A binding site made mostly of β-strands poses a mixed chemical problem. Its exposed hydrophobic side chains can be covered, but the charged groups and backbone among them must find new partners for any water they give up. The site on the MSP domain-containing protein from Strongyloidea was of this kind, and the binder was an antibody Fv. All structures here, like every gain, loss or lack of change, were estimated by computation and not measured.

The target sequence was: MDGVVCFQNPRLPLLIKSGVTRHWMSNLSDRALNYKLTLENPDSCFSIDPGQISGEIPAHGHISIIITRKPGVGKEDKLTIEYTGELTGKTVVRMVPVA

The starting Fv was: VH: QVQLQESGAELVRPGASVKLSCKASGYTFTTNYMNWVKQRPGQGLEWIGNINLVRGYANYNQKFKDKATLTVDKSSNTAYIQLSSPTSEDSAVYYCTREYDSVMYWGQGTTLTVSA VL: DIQLTQSPALMSASPGEKVTMTCSASSSVTAIYWYQQKPRSSPKPWIYLTSNLASGVPARFSGSGSGTSYSLTISSMEAEDAATYYCQQDKSNTLTFGGGTKLELK

Structure prediction before any mutation:
């Protein structure tokens, strides 16, 4: 399981419109954590600003992750959120292109 | 549609604690934050802090850590800001703001006047 | 904390003139948000994620920039554009606002 570091609704996929959108990633724990983001598909229609691929997320805090989606119908992908520090684990989130 | 309804204008004496409210309507997820912003007359915008509307955890601008306390009543989806020991420097408009669909929406603002 | 410096603090323009104002960040940010505020009103979302116009914003407005340097441009000034414009960033758990650019009709 997990969901310690997750987006707005950890039980639902990220629904991502074409263009540039903002998605809040929260740390639900009492510990500041380091995170790393990985897209499963090397040819993904999604991209994340290289400056946000890894970093720190404060205890009970959040950060704004900017996702860019190429024009077109798009194809689903998966985002793995790995976190380390006093807690270690991962969360996998579906990324679903929407109109 | 997201709507933010703030409490009415307040006039208080220095030192009297004051509590302002902001009721959010529409859908709220566990990771959503409500921000509070201060604007003194003729001046710019200062971020006070935010609070998670579902979990109740607050984060503060260090400048306001000893001045403001952010709380939420989850049953009424209402956020509060309490200002301790108000002085004339606390006379301002206080806004609540919340992001929805990548855009930050603002309440109408609550004017607080601290008079002798 | 990332500081945002807006320039100029005060400017004026005649109807039809091109207007450009800037927002400089003390360190790199990923996006800038712009708000329009008129007297006795709350700030209104104007431009989000650097270059996207908020609902109802006229097409004469545009936003651009990257890294530490961002701008808001009005291609042709109209009287209703007179207002104070604020930039904002929220790269991390905090929000930072610029000091504002007051735009007056000449």
């Amino acid at each position: 399981m997990d969901g310690v570091v997750c987006f707005q609704n950890p039980r639902l996929p990220l629904l991502i419109k074409s263009g540039v959108t903002r998605h809040w990633m929260s740390n639900l724990s009492d510990r500041a954590l380091n995170y790393k983001l990985t897209l499963e598909n090397p040819d993904s229609c999604f991209s994340i600003d290289p400056g946000q691929i890894s970093g720190e997320i404060p205890a009970h805090g959040h950060i704004s992750i900017i996702i860019t989606r190429k024009p077109g119908v798009g194809k689903e992908d998966k985002l793995t959120i790995e976190y380390t520090g006093e807690l270690t684990g991962k969360t996998v989130v579906r990324m679903v292109p929407v109109a | 549609q997201v709507q933010l309804q703030e409490s009415g204008a307040e006039l208080v004496r220095p030192g009297a604690s004051v509590k302002l409210s902001c009721k959010a309507s529409g859908y709220t997820f566990t990771t959503n934050y409500m921000n509070w912003v201060k604007q003194r007359p003729g001046q710019g915008l200062e971020w006070i802090g935010n609070i998670n509307l579902v979990r109740g955890y607050a984060n503060y601008n260090q400048k306001f850590k000893d001045k403001a306390t952010l709380t939420v009543d989850k049953s009424s989806n209402t956020a509060y800001i309490q200002l301790s020991s108000p002085t004339s420097e606390d006379s301002a408009v206080y806004y609540c703001t919340r992001e929805y669909d990548s855009v930050m929406y603002w309440g109408q603002g609550t004017t607080l006047t601290v008079s002798a | 904390d990332i500081q945002l410096t807006q320039s100029p603090a005060l400017m004026s323009a005649s109807p039809g003139e091109k207007v450009t104002m800037t927002c400089s960040a003390s360190s790199s940010v990923t996006a800038i948000y712009w708000y329009q505020q008129k007297p006795r009103s709350s700030p209104k979302p104007w431009i989000y994620l650097t270059s996207n116009l908020a609902s109802g914003v006229p097409a004469r407005f545009s936003g651009s920039g990257s890294g530490t340097s961002y701008s808001l441009t009005i291609s042709s000034m109209e009287a209703e554009d007179a207002a104070t414009y604020y930039c904002q960033q929220d790269k991390s758990n905090t929000l930072t606002f610029g000091g504002g650019t007051k735009l007056e009709l000449k």

Binder residues carry the prefix H: or L: for the heavy or light chain, and target residues carry none. Numbering is sequential along each chain. Initially, H:E99 and L:D90 both formed salt bridges with R22 and lay against W24, while L:N93 hydrogen-bonded to H62. Each variant was built from, and compared with, the best design so far, called the incumbent.

The first variant, H:N59S/L:N52K, replaced a CDR-H2 asparagine that grazed H60 and G61 and a CDR-L2 asparagine that grazed V20. It was favored by the calculation and became the incumbent. L:K52 lay against V20 and hydrogen-bonded to its backbone, whereas H:S59 stayed peripheral. Lysine's longer reach was a plausible cause, although neither replacement was tested alone.

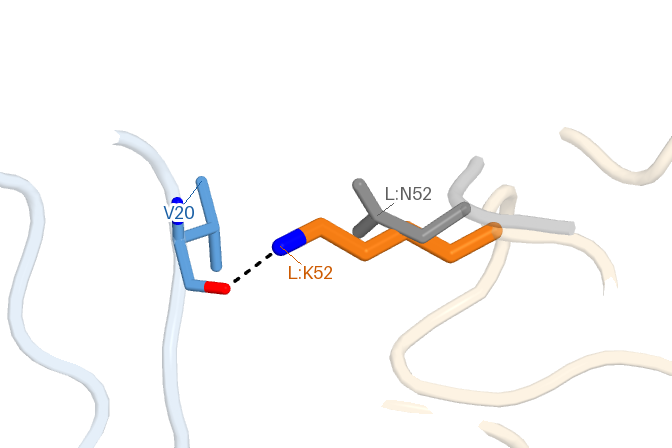
L:N52K beside V20, with the old side chain in gray, the new one in orange and the target residue in blue. Each close-up shows one of several predicted models, with close polar atoms joined by dashes; the text goes by what most predictions agree on, which may be fewer bonds.

In CDR-H3, H:D101E/H:S102L altered an aspartate paired with K17 and a serine bonded to the R22 backbone. The calculation found little difference, and the incumbent was kept. The glutamate had no stable partner, while the leucine rested on T21 and R22. Added nonpolar contact may have offset the two lost polar interactions.

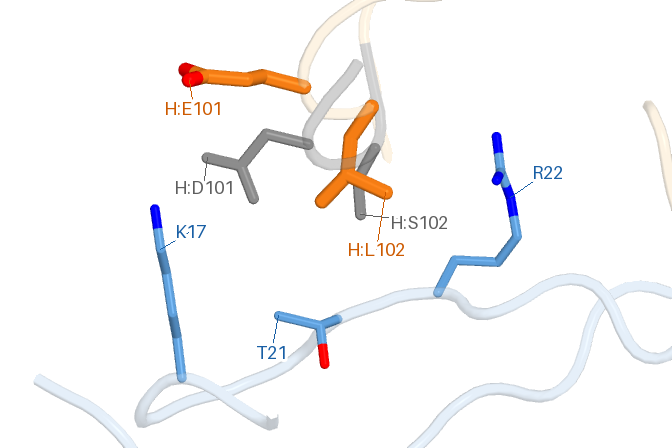
H:D101E/H:S102L with target residues K17, T21 and R22.

H:Y33W/L:Y33R replaced a tyrosine in each CDR1. H:Y33 had contacted W24 and H62 and hydrogen-bonded to S26, and L:Y33 had hydrogen-bonded to R22. This variant underperformed severely in silico. The tryptophan retained only H62, the arginine put a positive charge beside R22, and CDR-H3 lost its bonds to K17 and the R22 backbone. Repulsion probably contributed, though its share could not be separated from that of the larger ring.

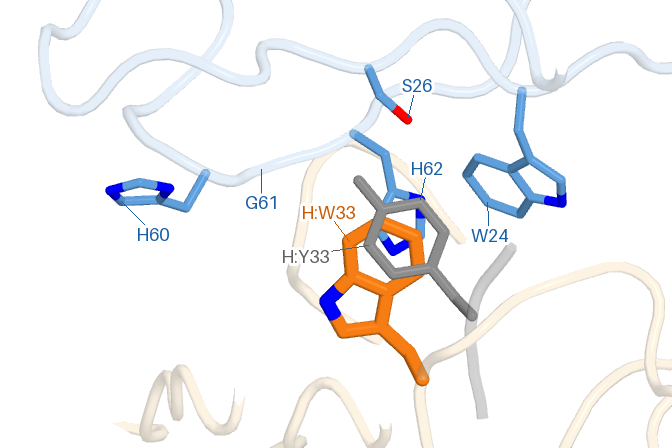
H:Y33W among target residues W24, S26, H60, G61 and H62.

Two charges were removed in H:R55V/H:D101W: a CDR-H2 arginine that touched L28 and bonded to its backbone, and the aspartate paired with K17. By the model, binding was about as likely as before, so the incumbent stood. The valine made no lasting contact, but the tryptophan covered L15, I16, K17 and V98, and the pose shifted. This largely hydrophobic patch may have compensated for what was given up.

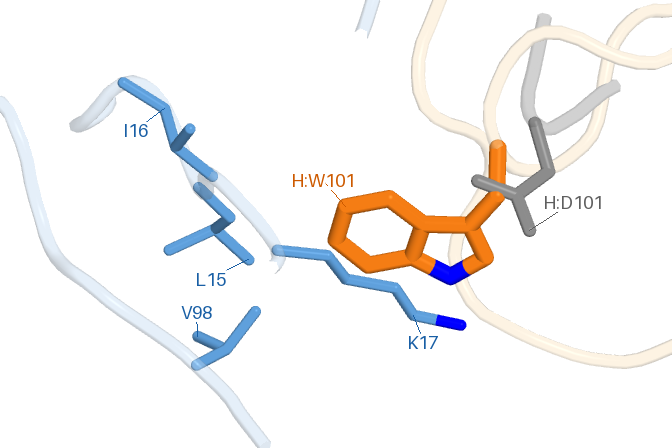
H:D101W with target residues L15, I16, K17 and V98.

L:D90L/L:S92P changed CDR-L3, where the aspartate had formed a salt bridge with R22 and hydrogen bonds with S64, and the serine had only skimmed P58, H62 and I63. The result was expected to be a much weaker binder. Leucine lay against R22 and proline against P58 and I63, but the polar bonds disappeared, as did the backbone pairing of L:K91 with S64. Nonpolar contact seemed a poor substitute for that network.

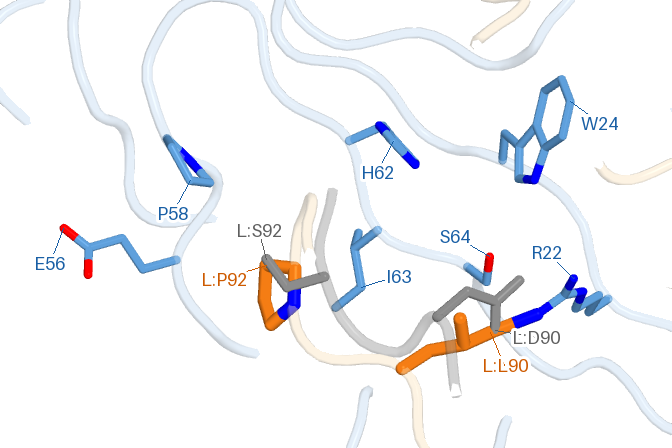
L:D90L/L:S92P with nearby target residues, including R22, P58, I63 and S64.

L:T30V/L:D90I replaced the same aspartate along with a CDR-L1 threonine that touched Q52 and I66. The calculation strongly disfavored it. Valine kept the threonine's contacts and added D49, while isoleucine merely rested on R22, and the S64 bonds were again lost. Two similar outcomes with different accompanying replacements suggested that L:90 needed a polar side chain.

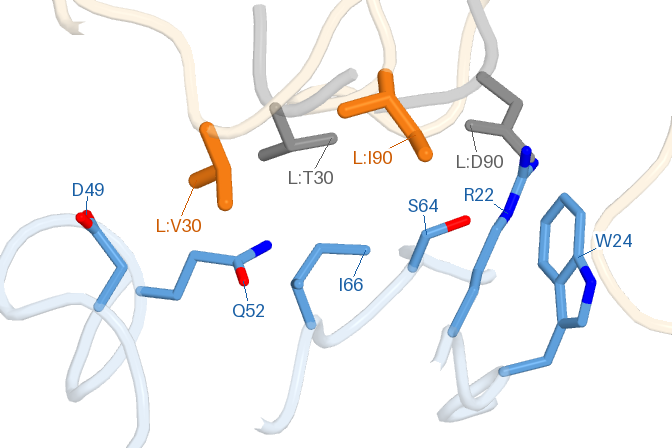
L:T30V/L:D90I with target residues R22, W24, D49, Q52, S64 and I66.

In L:L49Y/L:K91R, the outgoing CDR-L2 leucine had covered V20, T21 and R22, and the CDR-L3 lysine had paired its backbone with that of S64. The model judged this variant far less likely to bind. It could not be placed reliably on the target, so there were no contacts to explain the result.

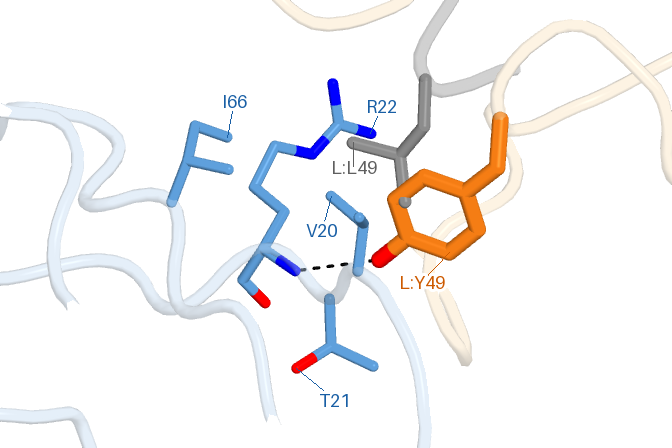
L:L49Y with target residues V20, T21, R22 and I66.

H:S102Y/L:Y33S exchanged the side chains of two hydrogen-bond partners of R22. In silico, it underperformed by a wide margin. H:Y102 lay on T21 and R22 and made a backbone hydrogen bond with the latter, but L:S33 held no contact. H:Y33 also lost W24 and S26, and L:D90 lost a bond to S64. A ring added on the heavy chain apparently could not stand in for the one removed from the light chain.

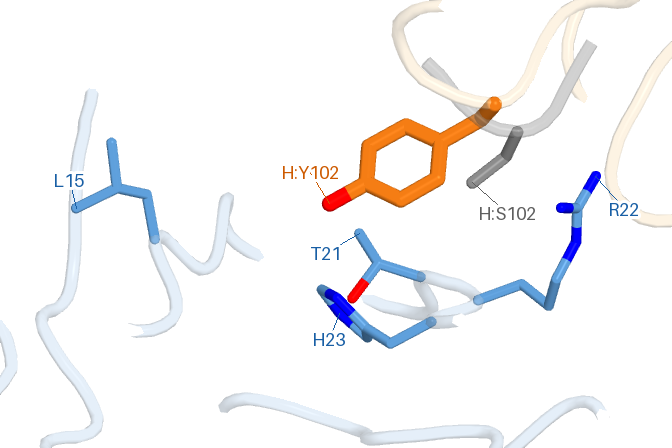
H:S102Y near target residues L15, T21, R22 and H23.

L:Y33L/L:L49F altered that light-chain tyrosine together with the leucine over V20, T21 and R22. Much weaker binding was expected. L:L33 disengaged from the target, and although L:F49 extended to I66, the backbone hydrogen bonds linking L:K52 to V20 and L:D90 to S64 were lost. Every replacement of L:Y33 had removed its bond to R22, a plausible common cause, though none was made alone.

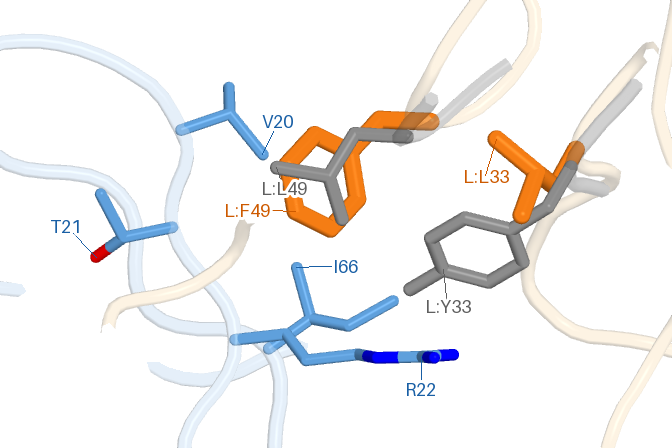
L:Y33L/L:L49F with target residues V20, T21, R22 and I66.

Within CDR-H1, H:T31V/H:Y33E replaced a threonine at the fringe of Q8 and W24 and the tyrosine that engaged W24, S26 and H62. The pair was disfavored by the calculation. Both new residues touched W24, and the glutamate hydrogen-bonded to H62, yet CDR-H3 lost contacts with W24, K17 and R22. The local gains may have come at the expense of the neighboring loop.

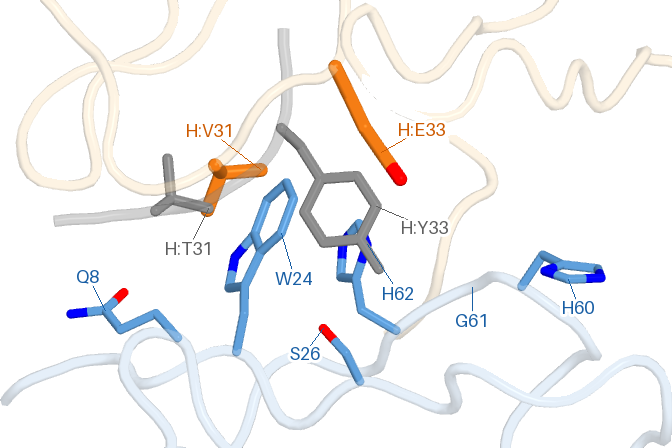
H:T31V/H:Y33E with surrounding target residues, including Q8, W24, S26 and H62.

L:L49A/L:N93F changed the leucine over V20, T21 and R22 and a CDR-L3 asparagine that touched G61 and hydrogen-bonded to H62. By the model, this variant was much less likely to bind. No dependable placement on the target emerged, leaving the cause unresolved.

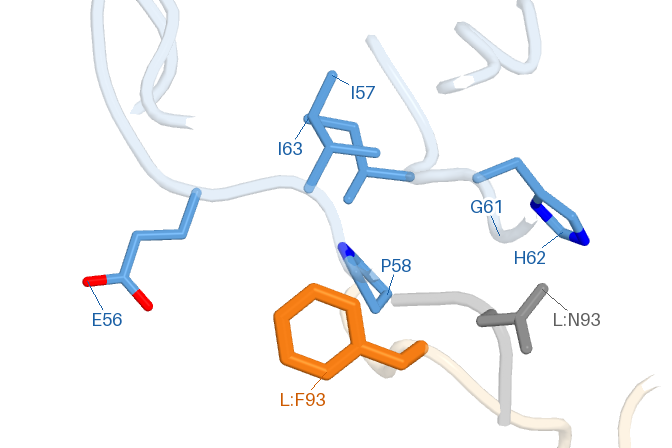
L:N93F laid onto the incumbent's pose, near target residues including P58, G61 and H62.

H:Y100G/L:D90E removed a CDR-H3 ring that had no stable target contact and lengthened the acid that engaged R22 and S64. It outperformed the incumbent in silico and took its place. The H:G100 backbone bonded to R22, while L:E90 lay against W24 and I63 and hydrogen-bonded to both the side chain and backbone of S64. H:Y33 traded W24 and S26 for the backbones of H60 and G61, and H:T31 reached H62. Notably, both salt bridges to R22 were gone. A more flexible loop and a longer acid may together have allowed a better fit.

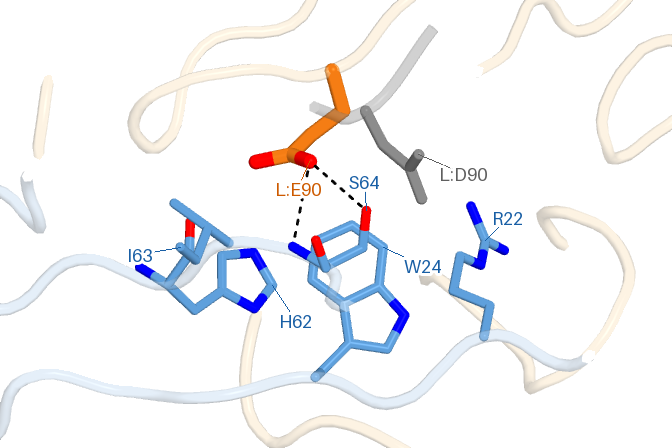
L:D90E with target residues R22, W24, H62, I63 and S64.

H:T31S/H:E99D trimmed a threonine that now contacted W24 and H62 and a glutamate that lay on W24. A weaker binder was expected. Serine kept the hydrogen bond to H62 but no longer packed against it, and CDR-L3 lost P58. Salt bridges formed from H:D99 to R22 and from H:D101 to K17, apparently without repaying the lost packing.

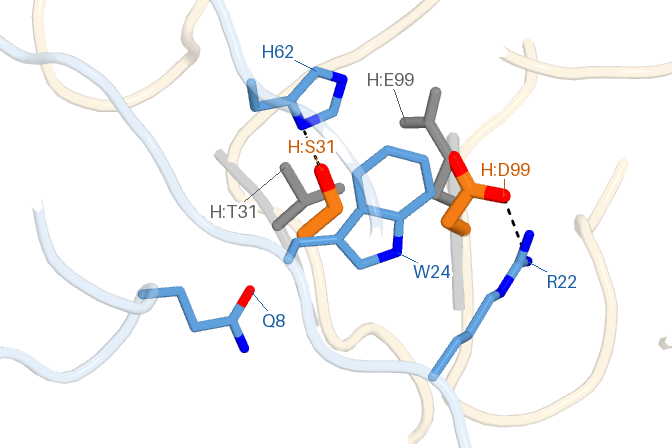
H:T31S/H:E99D with target residues Q8, R22, W24 and H62.

Leucine entered both CDR1 loops in H:N32L/L:A31L, replacing an asparagine that brushed Q8 and an alanine that brushed I66. The variant underperformed in silico. H:L32 found no partner, and L:L31 settled on I66 as L:T30 and L:L49 lost touch with it. The new contact may simply have displaced existing ones.

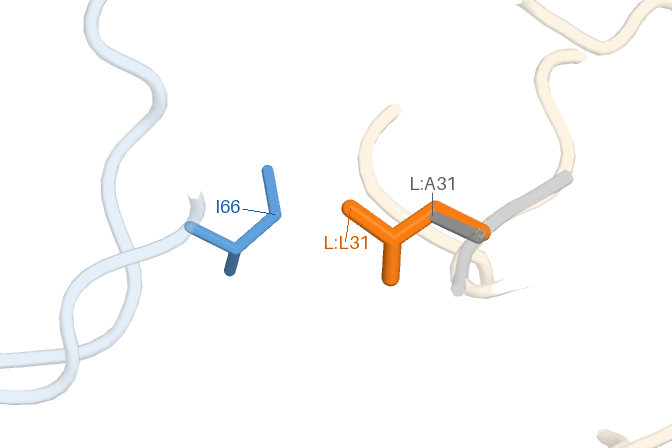
L:A31L beside target residue I66.

H:S102G/L:E90P replaced a serine now only marginally touching R22 and the glutamate that engaged W24, I63 and S64. It was heavily disfavored by the calculation. Glycine remained marginal, while proline rested on R22 and kept none of the glutamate's contacts. H:G100 also lost its bond to R22. Proline's rigid, nonpolar ring probably could not support the hydrogen bonding to S64.

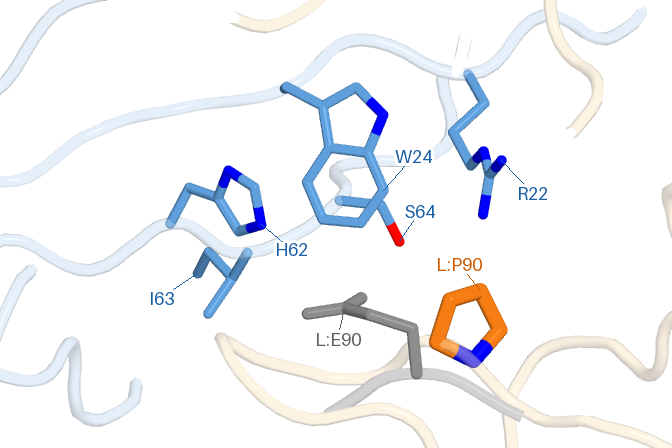
L:E90P among target residues R22, W24, H62, I63 and S64.

L:K52N/L:E90D returned the lysine on V20 and the same glutamate to their starting identities. The model made binding far less likely. Asparagine let go of V20, and aspartate regained the R22 salt bridge but lost I63 and the S64 backbone. Since H:S59 and H:G100 were retained, the result supported the value of the two longer light-chain residues, without apportioning it between them.

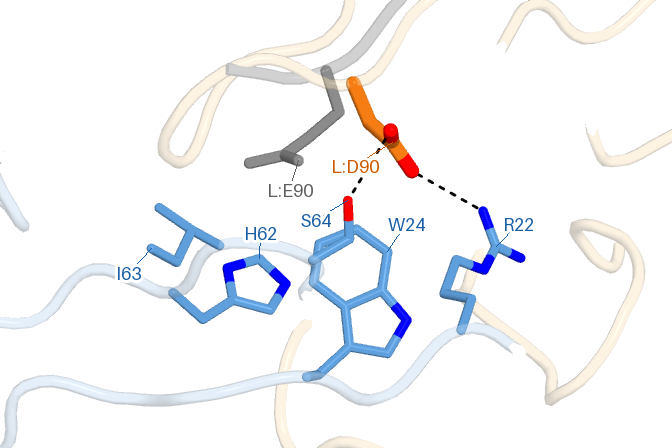
L:E90D with target residues R22, W24, H62, I63 and S64.

In H:V103Q/L:T30S, the CDR-H3 valine had grazed R22, and the threonine had touched D49, Q52 and I66. Performance in silico was essentially unchanged, and the incumbent remained. Glutamine stayed at the margin, while serine kept Q52, gave up I66 and hydrogen-bonded to D49, perhaps an even trade.

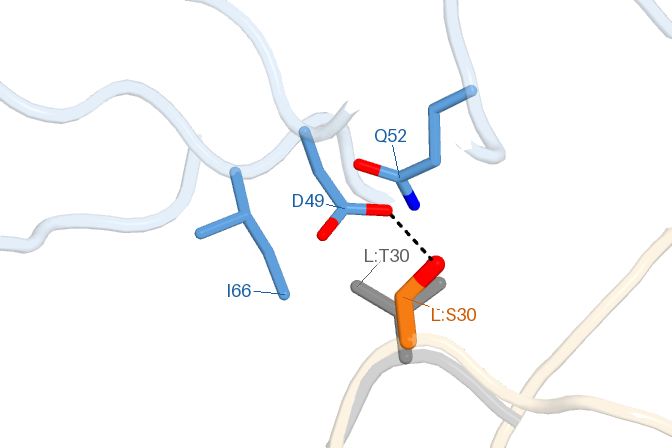
L:T30S with target residues D49, Q52 and I66.

H:G100D/L:K52W replaced the glycine whose backbone bonded to R22 and the lysine on V20. This was expected to be a far weaker binder. Both contacts survived and CDR-H3 gained others with R22, although H:Y33 lost G61. The contacts did not explain so large a decline.

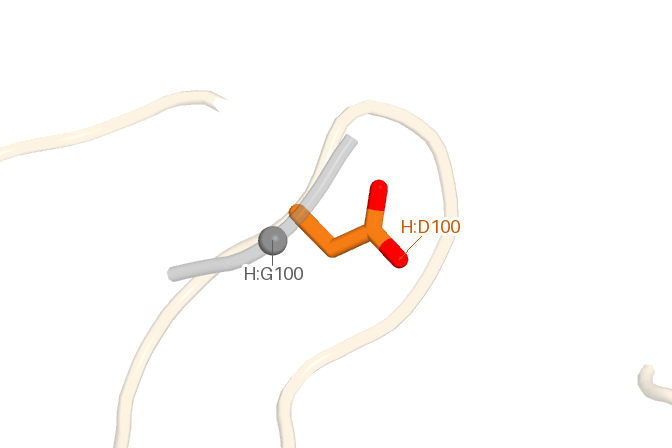
Close-up of H:G100D, with no target residue near enough to be drawn.

The best design overall carried H:N59S/H:Y100G/L:N52K/L:D90E and was strongly favored over the starting Fv by the calculation, with a confidently predicted interface.

Its sequence was: VH: QVQLQESGAELVRPGASVKLSCKASGYTFTTNYMNWVKQRPGQGLEWIGNINLVRGYASYNQKFKDKATLTVDKSSNTAYIQLSSPTSEDSAVYYCTREGDSVMYWGQGTTLTVSA VL: DIQLTQSPALMSASPGEKVTMTCSASSSVTAIYWYQQKPRSSPKPWIYLTSKLASGVPARFSGSGSGTSYSLTISSMEAEDAATYYCQQEKSNTLTFGGGTKLELK

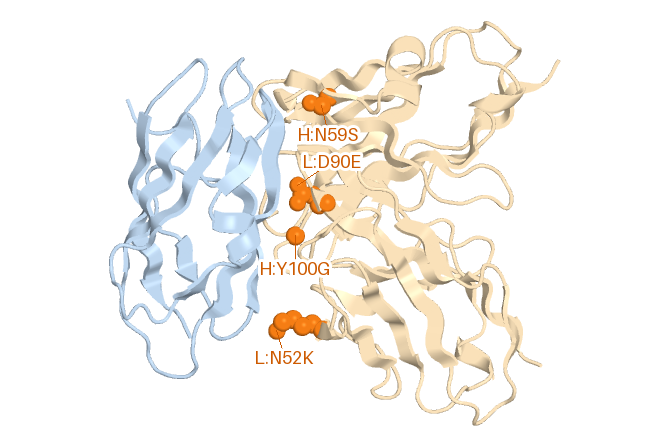
The final complex, with the target in pale blue, the binder in pale orange and the side chains that differ from the start as orange spheres.

Taken together, the predictions favored a binder that covered the strand residues V20 to W24 and H60 to I66 while hydrogen-bonding to their backbone. Because replacements came in pairs, preferences at single positions remain inferences. On the light chain, these were glutamate at L:90 to reach W24, I63 and S64, lysine at L:52 over V20, tyrosine at L:33 against R22, leucine at L:49 across V20, T21 and I66, and asparagine at L:93 along the H62 backbone. On the heavy chain, they were glycine at H:100 beside R22, and H:T31, H:Y33 and H:E99 around W24 and H62. H:55, H:101, H:103 and L:30 appeared more tolerant. The predictions argued against nonpolar residues at L:90, a positive charge beside R22, and replacing either CDR1 tyrosine or L:L49. Salt bridges to R22, attractive as they looked, did not rescue variants that gave up packing and hydrogen bonds along the strands.